Tuning a minibinder against a Sulfuricurvum cytochrome c

The binder covers a patch of helices and loops on a class I cytochrome c from Sulfuricurvum, where charged side chains lie beside small residues and accessible backbone. It is an 83-residue minibinder that meets this surface with two helices and their connecting loop.

Target sequence, possibly one domain of the protein: MMKKLLVLSVLGVSALCAADGAKLFGAKCAECHGGDGKDVSISGKAIAGDAATLTKLVGYKNGSFGGEQKATMQGSIAGLSDDDLKAIAAHVGTLK

Starting binder: QSEEEREREAMEKLKRAVRVNARIIREYIENPESHSVELAEAVRREFRRFLRKNDSPAVREKAREAAREMERLFREAVRKKLQ

In silico complex, binder last:
């Protein structure tokens, strides 16, 4: 158990596992939000270009922010580091 | 927008929601220490609310199948926690 955690920690170091916002967005977000961040069918609101994305993601992760799908969003990003959330938010900010 | 197009969109919406929620519960099953029973129960409730809000003749049977599968996944997650 501890050896597995140490390996995961090494892989999680930002210098060696550069956070790729586009890849993380595709893996964690695009299914519900769309590849362009404009799908509102599940989320109810387009997220493309949202400057508040990082604040919202941090709030979802710690449970301080959310609506009717609060736990779903919290669960979707629960394993992501703060650096991962920053990378996702930077990517979302570039979506038109 | 045609009725056929609305029905197709409703089915795709349901399928996407099913995939996301099943993934979250499955991740809980594989890593019970990374999620809590309370979080899994909340996801279960949110999914059932989603199904009620999006119920229509076009998706009803698929939604029933999805609800049964989600309950199965939730029971498995609880069983893993009790081990």
């Amino acid at each position: 158990m501890m050896k597995k955690l140490l390996v995961l920690s090494v892989l999680g170091v930002s210098a060696l596992c550069a956070a790729d916002g586009a890849k993380l967005f595709g893996a964690k977000c695009a299914e519900c939000h769309g590849g362009d961040g404009k799908d509102v069918s599940i989320s109810g609101k387009a997220i493309a270009g949202d400057a508040a994305t990082l604040t919202k993601l941090v709030g979802y992760k710690n449970g301080s922010f959310g609506g009717e799908q609060k736990a779903t969003m919290q669960g979707s990003i629960a394993g992501l580091s703060d650096d991962d959330l920053k990378a996702i938010a930077a990517h979302v900010g570039t979506l038109k | 927008q045609s009725e056929e197009e609305r029905e197709r969109e409703a089915m795709e919406k349901l399928k996407r929601a099913v995939r996301v929620n099943a993934r979250i519960i499955r991740e809980y099953i594989e890593n019970p220490e990374s999620h809590s029973v309370e979080l899994a129960e909340a996801v279960r409730r949110e999914f059932r609310r989603f199904l009620r809000k999006n119920d229509s003749p076009a998706v009803r049977e698929k939604a029933r199948e999805a609800a049964r599968e989600m309950e199965r996944l939730f029971r498995e997650a609880v069983r893993k926690k009790l081990q």

Every structure and binding outcome here comes from computation, and none from measurement. Each candidate is made from the running best and compared with it. Substitutions are always in the binder, and the target's residues are marked as such.

1. Does Lys13Gln + Val20Pro do anything to predicted binding? Result: Yes, it weakens it, and the starting design stays. In the first helix, Lys13 hydrogen-bonds to the backbone of target Ser41, and Val20 rests against target Glu31 and Cys32. The candidate cannot be placed reliably. Proline lacks a backbone NH and may disrupt the helix, although the shorter Gln13 could contribute.

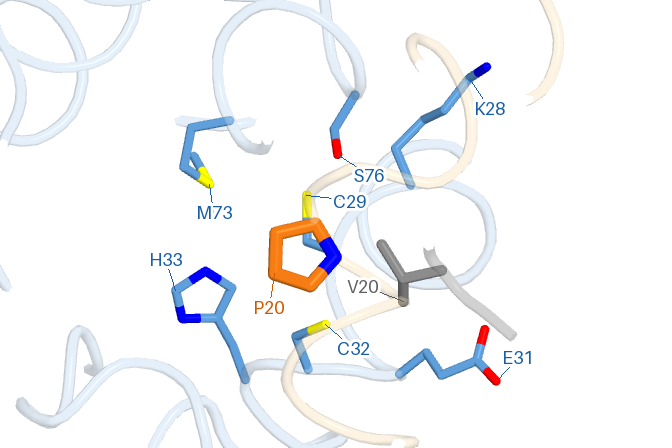
Val20Pro overlaid on the earlier pose near target Glu31 and Cys32, with the old side chain gray, the new one orange and target residues blue. Throughout, dashed lines are the polar contacts of just the one model drawn; the text counts only contacts that most of the models share.

2. True or false: would Leu39Glu + Val43Ala cost the binder some predicted binding? Result: True, binding is lost, and the pair is dropped. Both second-helix residues lie against target Ala71, with Leu39 also reaching target Gln74. No dependable complex emerges. Adding charge and trimming a side chain probably spoil this nonpolar contact.

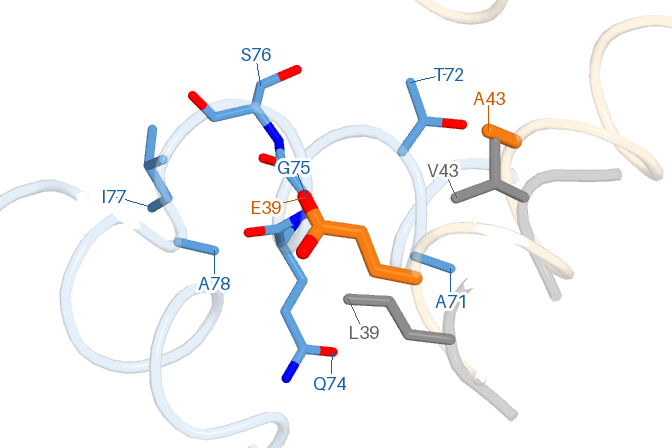
Leu39Glu + Val43Ala overlaid on the earlier pose beside target Ala71 and Gln74.

3. True or false: does Arg16Phe + Leu39Asn make a weaker binder in the model? Result: True, it becomes weaker and is discarded. Arg16, in the first helix, forms a salt bridge with target Asp39 and hydrogen-bonds to target Ser41 and the Glu31 backbone. A phenylalanine side chain can do neither, while Asn39 puts an amide at a nonpolar contact. The new binding position is uncertain.

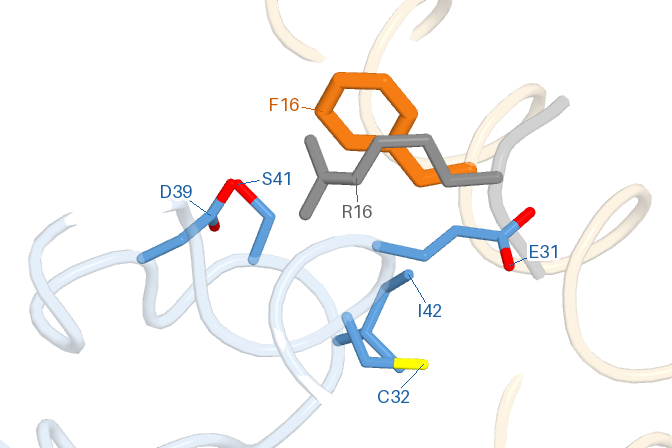
Arg16Phe with target Glu31, Asp39, Ser41 and Ile42.

4. How would you characterise the binding outcome of Arg23Phe + Phe50Ile? Result: Impaired binding is predicted, so neither is kept. Arg23 sits near the like-charged target Lys28, and Phe50 only grazes target Ile42 and Gln69. Those contacts do not explain the loss, and the candidate has no trustworthy pose to inspect.

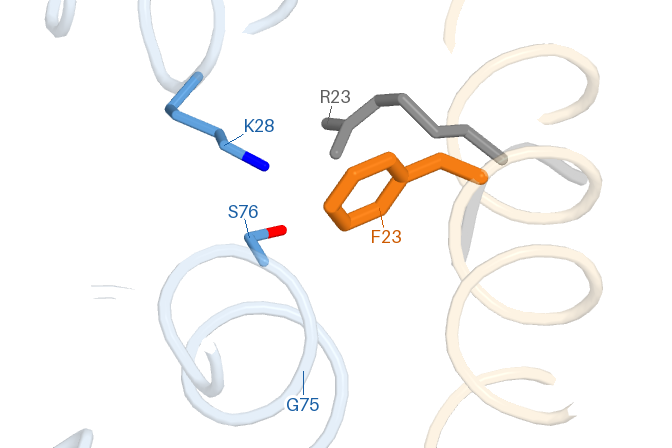
Arg23Phe overlaid on the earlier pose near target Lys28 and Ser76.

5. Does Ala17Gly + Arg19Trp do anything to predicted binding? Result: Not really, it is about neutral, and the starting design stays. Gly17 brushes target Ile42 as alanine did. Trp19 still leans on target Glu31 but gives up arginine's salt bridge, suggesting that this charge pair is dispensable or that the ring compensates.

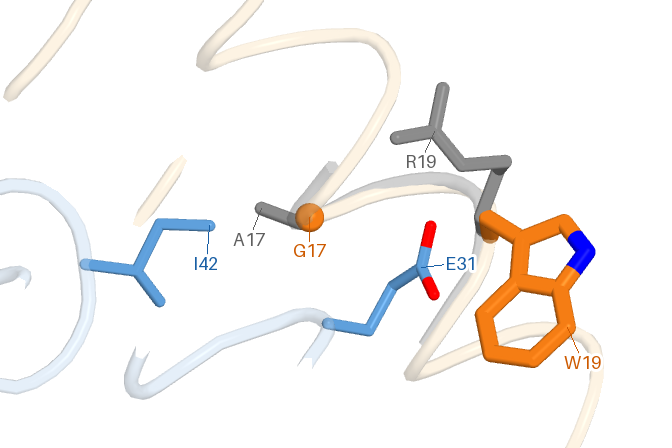
Ala17Gly + Arg19Trp beside target Glu31 and Ile42.

6. True or false: would Glu27Asp + Tyr28Phe cost the binder some predicted binding? Result: False, it gains a great deal and becomes the running best. Asp27 preserves the salt bridge to target Lys28 with a shorter side chain. Phe28 settles against target Gly75, whereas tyrosine made no lasting contact; glycine's exposed backbone plausibly suits a nonpolar ring. Elsewhere, binder Arg23 gains a hydrogen bond to the target's Lys28 backbone, while binder Lys13 and His35 lose some contact. The credit cannot be divided between the substitutions.

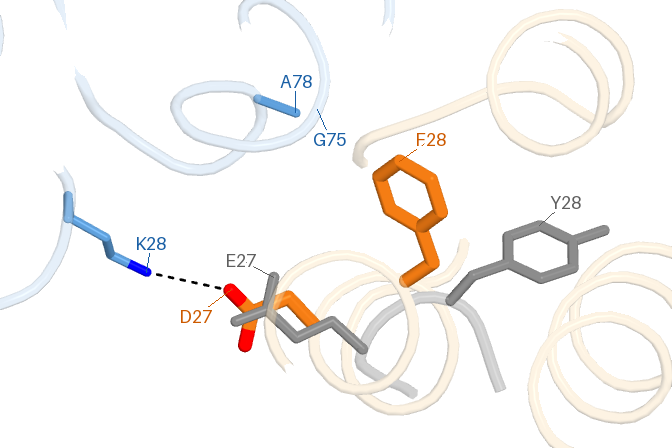
Glu27Asp + Tyr28Phe with target Lys28, Gly75 and Ala78.

7. True or false: does Ala17Ile + Glu46Phe make a weaker binder in the model? Result: True, it becomes much weaker and is dropped. Glu46, in the second helix, hydrogen-bonds to the backbone of target Lys70, Ala71 and Thr72, and to that threonine's side chain. Phenylalanine cannot reproduce this network, and Ile17 may crowd target Ile42. Neither idea can be checked, since the pose is unreliable.

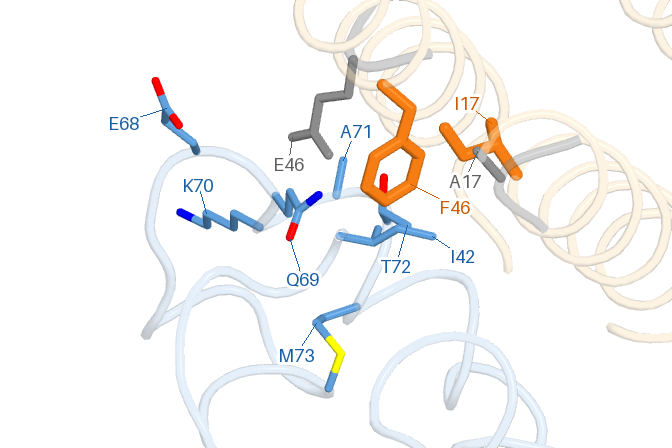
Ala17Ile + Glu46Phe overlaid on the earlier pose near target Ile42 and Lys70 to Thr72.

8. How would you characterise the binding outcome of Arg16Tyr + Arg49Asn? Result: Severely impaired binding is predicted, and the running best stands. Tyr16 still touches target Ile42 but loses arginine's salt bridge and hydrogen bonds. Asn49 gives up only a faint contact with target Glu68, so position 16 is the likelier cause. A new salt bridge from binder Arg23 to target Glu31 does not rescue the candidate.

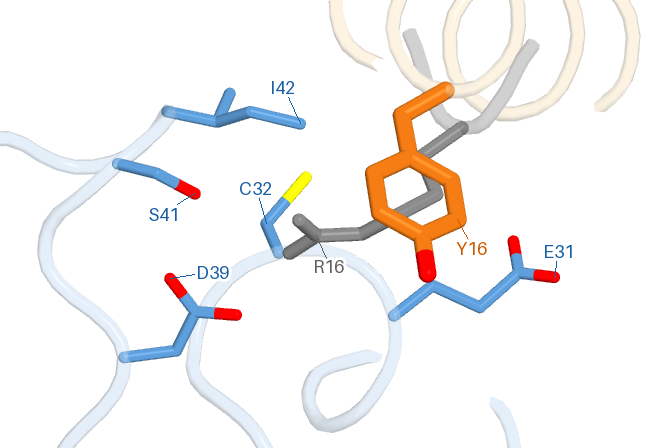
Arg16Tyr among target Glu31, Cys32, Asp39, Ser41 and Ile42.

9. Does Val43Ile + Glu46Phe do anything to predicted binding? Result: Yes, it weakens it sharply, and the pair is discarded. Ile43 adds bulk where valine meets target Ala71, and Phe46 again removes the hydrogen-bonding carboxylate. No credible pose is found. The shared substitution makes Phe46 the main suspect, leaving isoleucine's effect unknown.

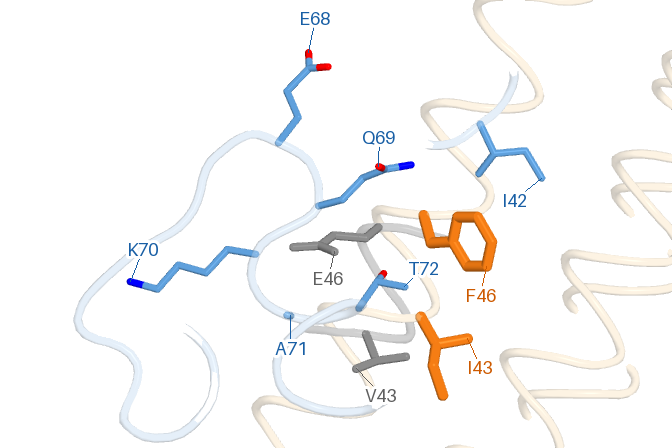
Val43Ile + Glu46Phe overlaid on the earlier pose beside target Gln69 to Thr72.

10. True or false: would Asn21Tyr + Ser34Thr cost the binder some predicted binding? Result: False, it gains binding and becomes the running best. Asn21 only skims target Thr72, whereas the longer Tyr21 lies against it and forms a hydrogen bond. In the binder's loop, Thr34 firms up serine's light contact with target Ala78, plausibly through its extra methyl group. Either or both may supply the gain.

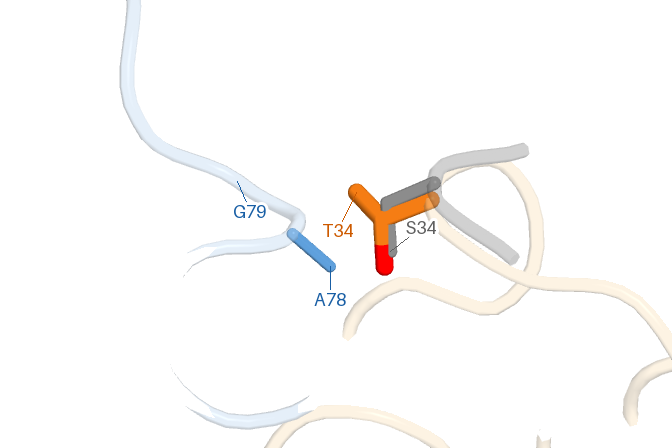
Ser34Thr next to target Ala78 and Gly79.

11. True or false: does Arg19Tyr + Leu39Arg make a weaker binder in the model? Result: True, it becomes far weaker and is not kept. Tyr19 cannot form the salt bridge to target Glu31, and Arg39 brings charge to target Ala71 and Gln74. The complex is poorly defined, but the earlier tolerance of an aromatic residue at 19 points toward Arg39.

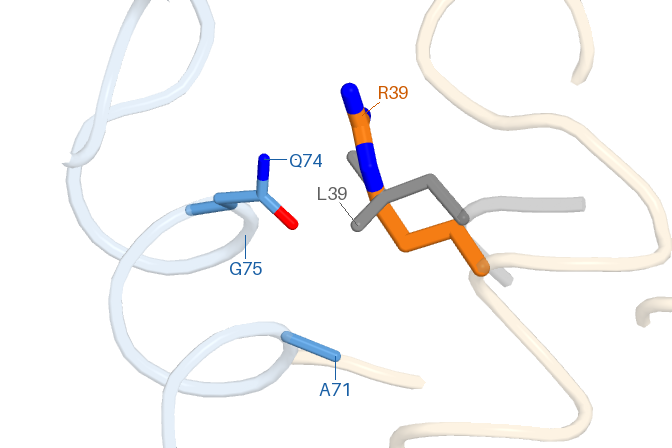
Leu39Arg near target Ala71, Gln74 and Gly75.

12. How would you characterise the binding outcome of Arg23Asn + His35Phe? Result: Improved binding is predicted, making this the running best. Asn23 gives up arginine's contacts with target Lys28, including the backbone hydrogen bond, but also removes a positive charge beside that lysine. Loop position 35 has no persistent target contact before or after. Relief of repulsion is plausible but unproven: Phe23 removed the same charge in a pair that fared worse.

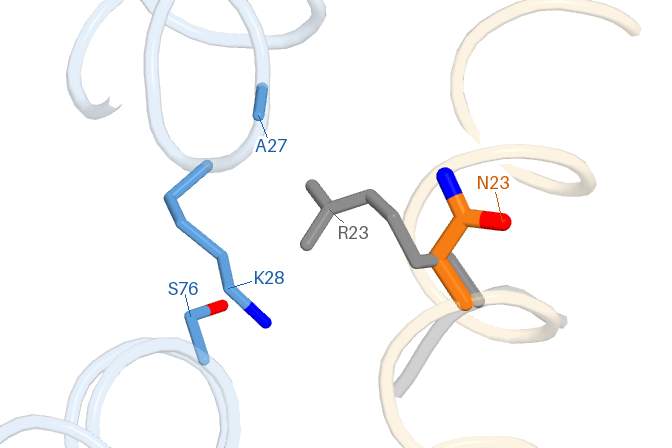
Arg23Asn near target Ala27, Lys28 and Ser76.

13. Does Ile24His + Arg49Tyr do anything to predicted binding? Result: Yes, it weakens it greatly, and both are dropped. Ile24, in the first helix, nestles against target Thr72, Gly75 and Ser76, while Arg49 hardly reaches target Glu68. The candidate finds no convincing placement, perhaps because histidine's flat, polar ring fits poorly in isoleucine's space.

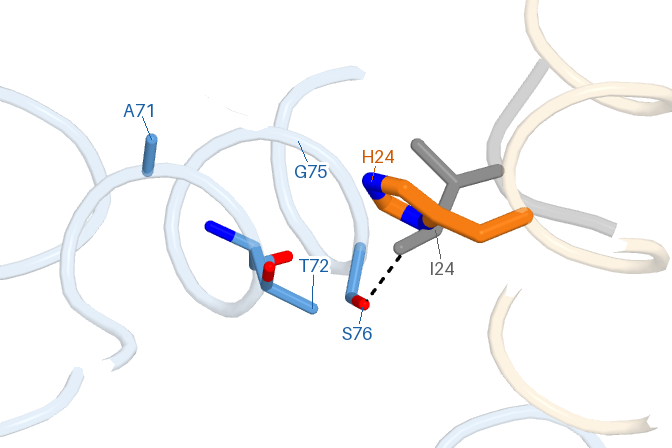
Ile24His overlaid with target Ala71, Thr72, Gly75 and Ser76.

14. True or false: would Phe28Tyr + Glu46Asp cost the binder some predicted binding? Result: True, much is lost, and the running best stands. Tyr28 loses contact with target Gly75. Asp46 retains hydrogen bonds to target Thr72 but not to the Lys70 and Ala71 backbone, and binder Ile24 slips off target Thr72. Charge alone seems insufficient at 46 without glutamate's reach, though the restored tyrosine may share responsibility.

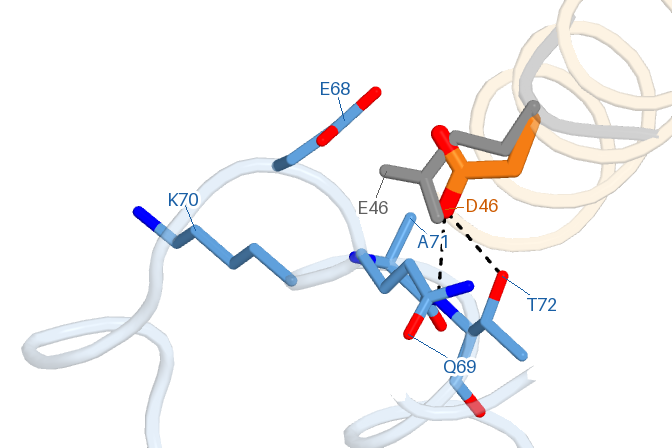
Glu46Asp beside target Gln69, Lys70, Ala71 and Thr72.

15. True or false: does Leu39Gln + Arg49Lys make a weaker binder in the model? Result: True, it becomes weaker and is discarded. Gln39 keeps contact with target Gln74 but leaves target Ala71, and binder Thr34 loses target Gly79. Lys49 gains a salt bridge with target Glu68, apparently too little to offset the lost nonpolar contact.

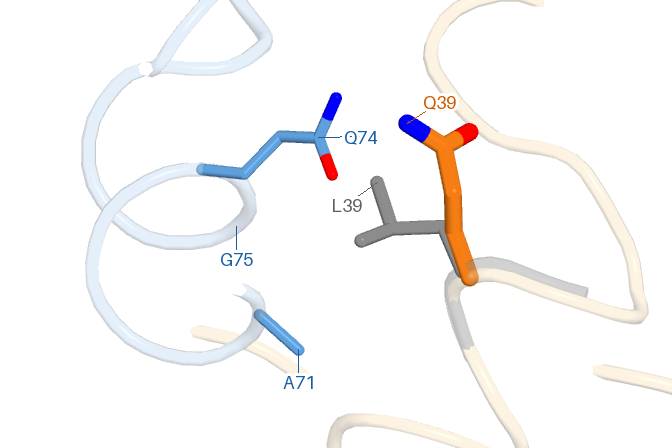
Leu39Gln with target Ala71, Gln74 and Gly75.

16. How would you characterise the binding outcome of Phe28Gln + Thr34Gly? Result: Heavily impaired binding is predicted, so neither is kept. Gln28 no longer covers target Gly75. Where threonine met target Ala78 and Gly79, Gly34 merely brushes the alanine. Both substitutions remove nonpolar surface from this region, and glycine may also loosen the binder's loop.

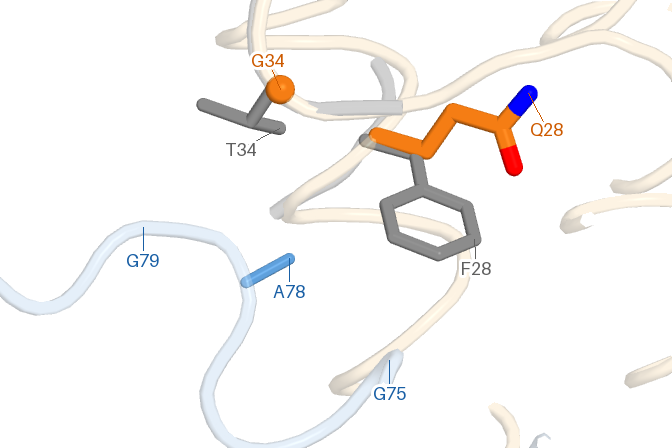
Phe28Gln + Thr34Gly near target Gly75, Ala78 and Gly79.

17. Does Asp27Ser + Glu46Ile do anything to predicted binding? Result: Yes, it weakens it substantially, and the pair is dropped. Ser27 loses the salt bridge to target Lys28. Ile46 touches target Ala71 but makes none of glutamate's hydrogen bonds. Binder Tyr21 gains a hydrogen bond to target Gln69, which seems small compensation for removing both carboxylates.

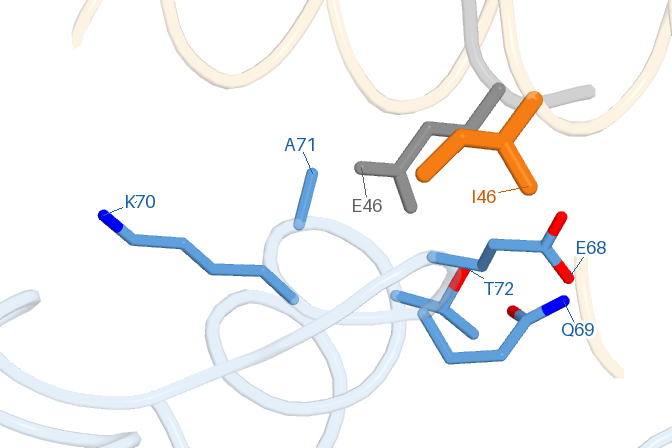
Glu46Ile alongside target Glu68 to Thr72.

18. True or false: would Arg16Tyr + Glu46Ile cost the binder some predicted binding? Result: True, the loss is large, and the running best stands. The substitutions remove the charged groups that grip target Asp39 and Ser41 from one helix and target Lys70 to Thr72 from the other. No reliable pose remains, consistent with both being anchors.

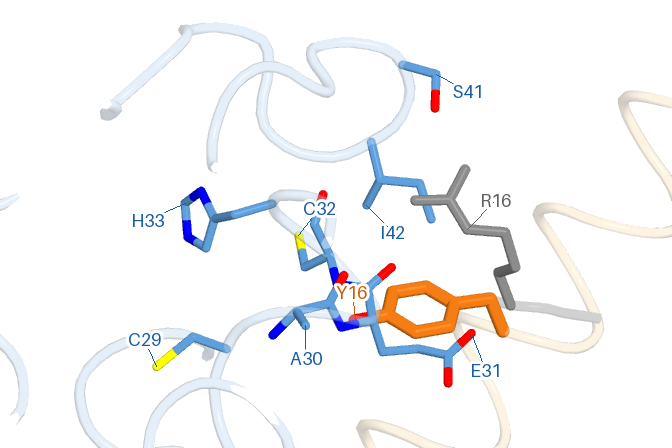
Arg16Tyr overlaid on the earlier pose near target Glu31, Ser41 and Ile42.

The overall best is candidate 12, which carries Asn21Tyr + Arg23Asn + Glu27Asp + Tyr28Phe + Ser34Thr + His35Phe. It has a confidently modelled interface and is predicted to bind far better than the starting design.

Final binder: QSEEEREREAMEKLKRAVRVYANIIRDFIENPETFSVELAEAVRREFRRFLRKNDSPAVREKAREAAREMERLFREAVRKKLQ

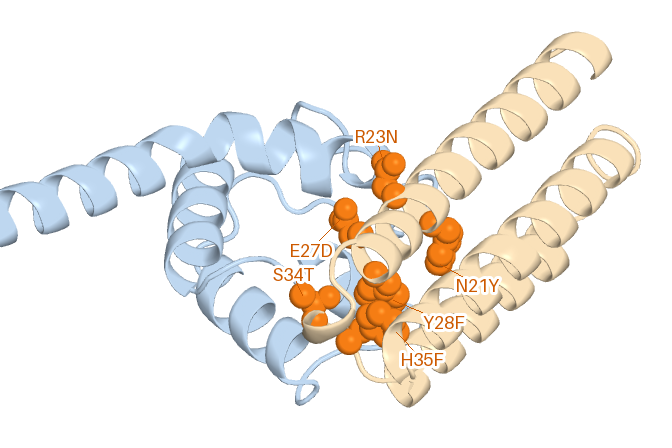
The whole final complex, with the target pale blue, the binder pale orange and side chains that differ from the start as orange spheres.

Since substitutions came in pairs, the preferences at individual positions are inferences. The predictions favor two polar anchors on the binder: Arg16, reaching target Asp39, Ser41 and the Glu31 backbone, and Glu46, long enough to engage the target backbone from Lys70 to Thr72. Between and beside them, they favor nonpolar side chains on the target's small residues: binder Val20 at target Cys32, Ile24 and Phe28 at target Gly75, and Leu39 and Val43 at target Ala71. Binder Tyr21 and Thr34 extend the contact to target Thr72 and Ala78, while target Lys28 appears best matched by binder Asp27, with a neutral Asn23 nearby.

The predictions argue against replacing either anchor with an aromatic or aliphatic residue, shortening Glu46, putting polar or charged side chains at binder positions 24, 28 or 39, and placing proline within the first helix.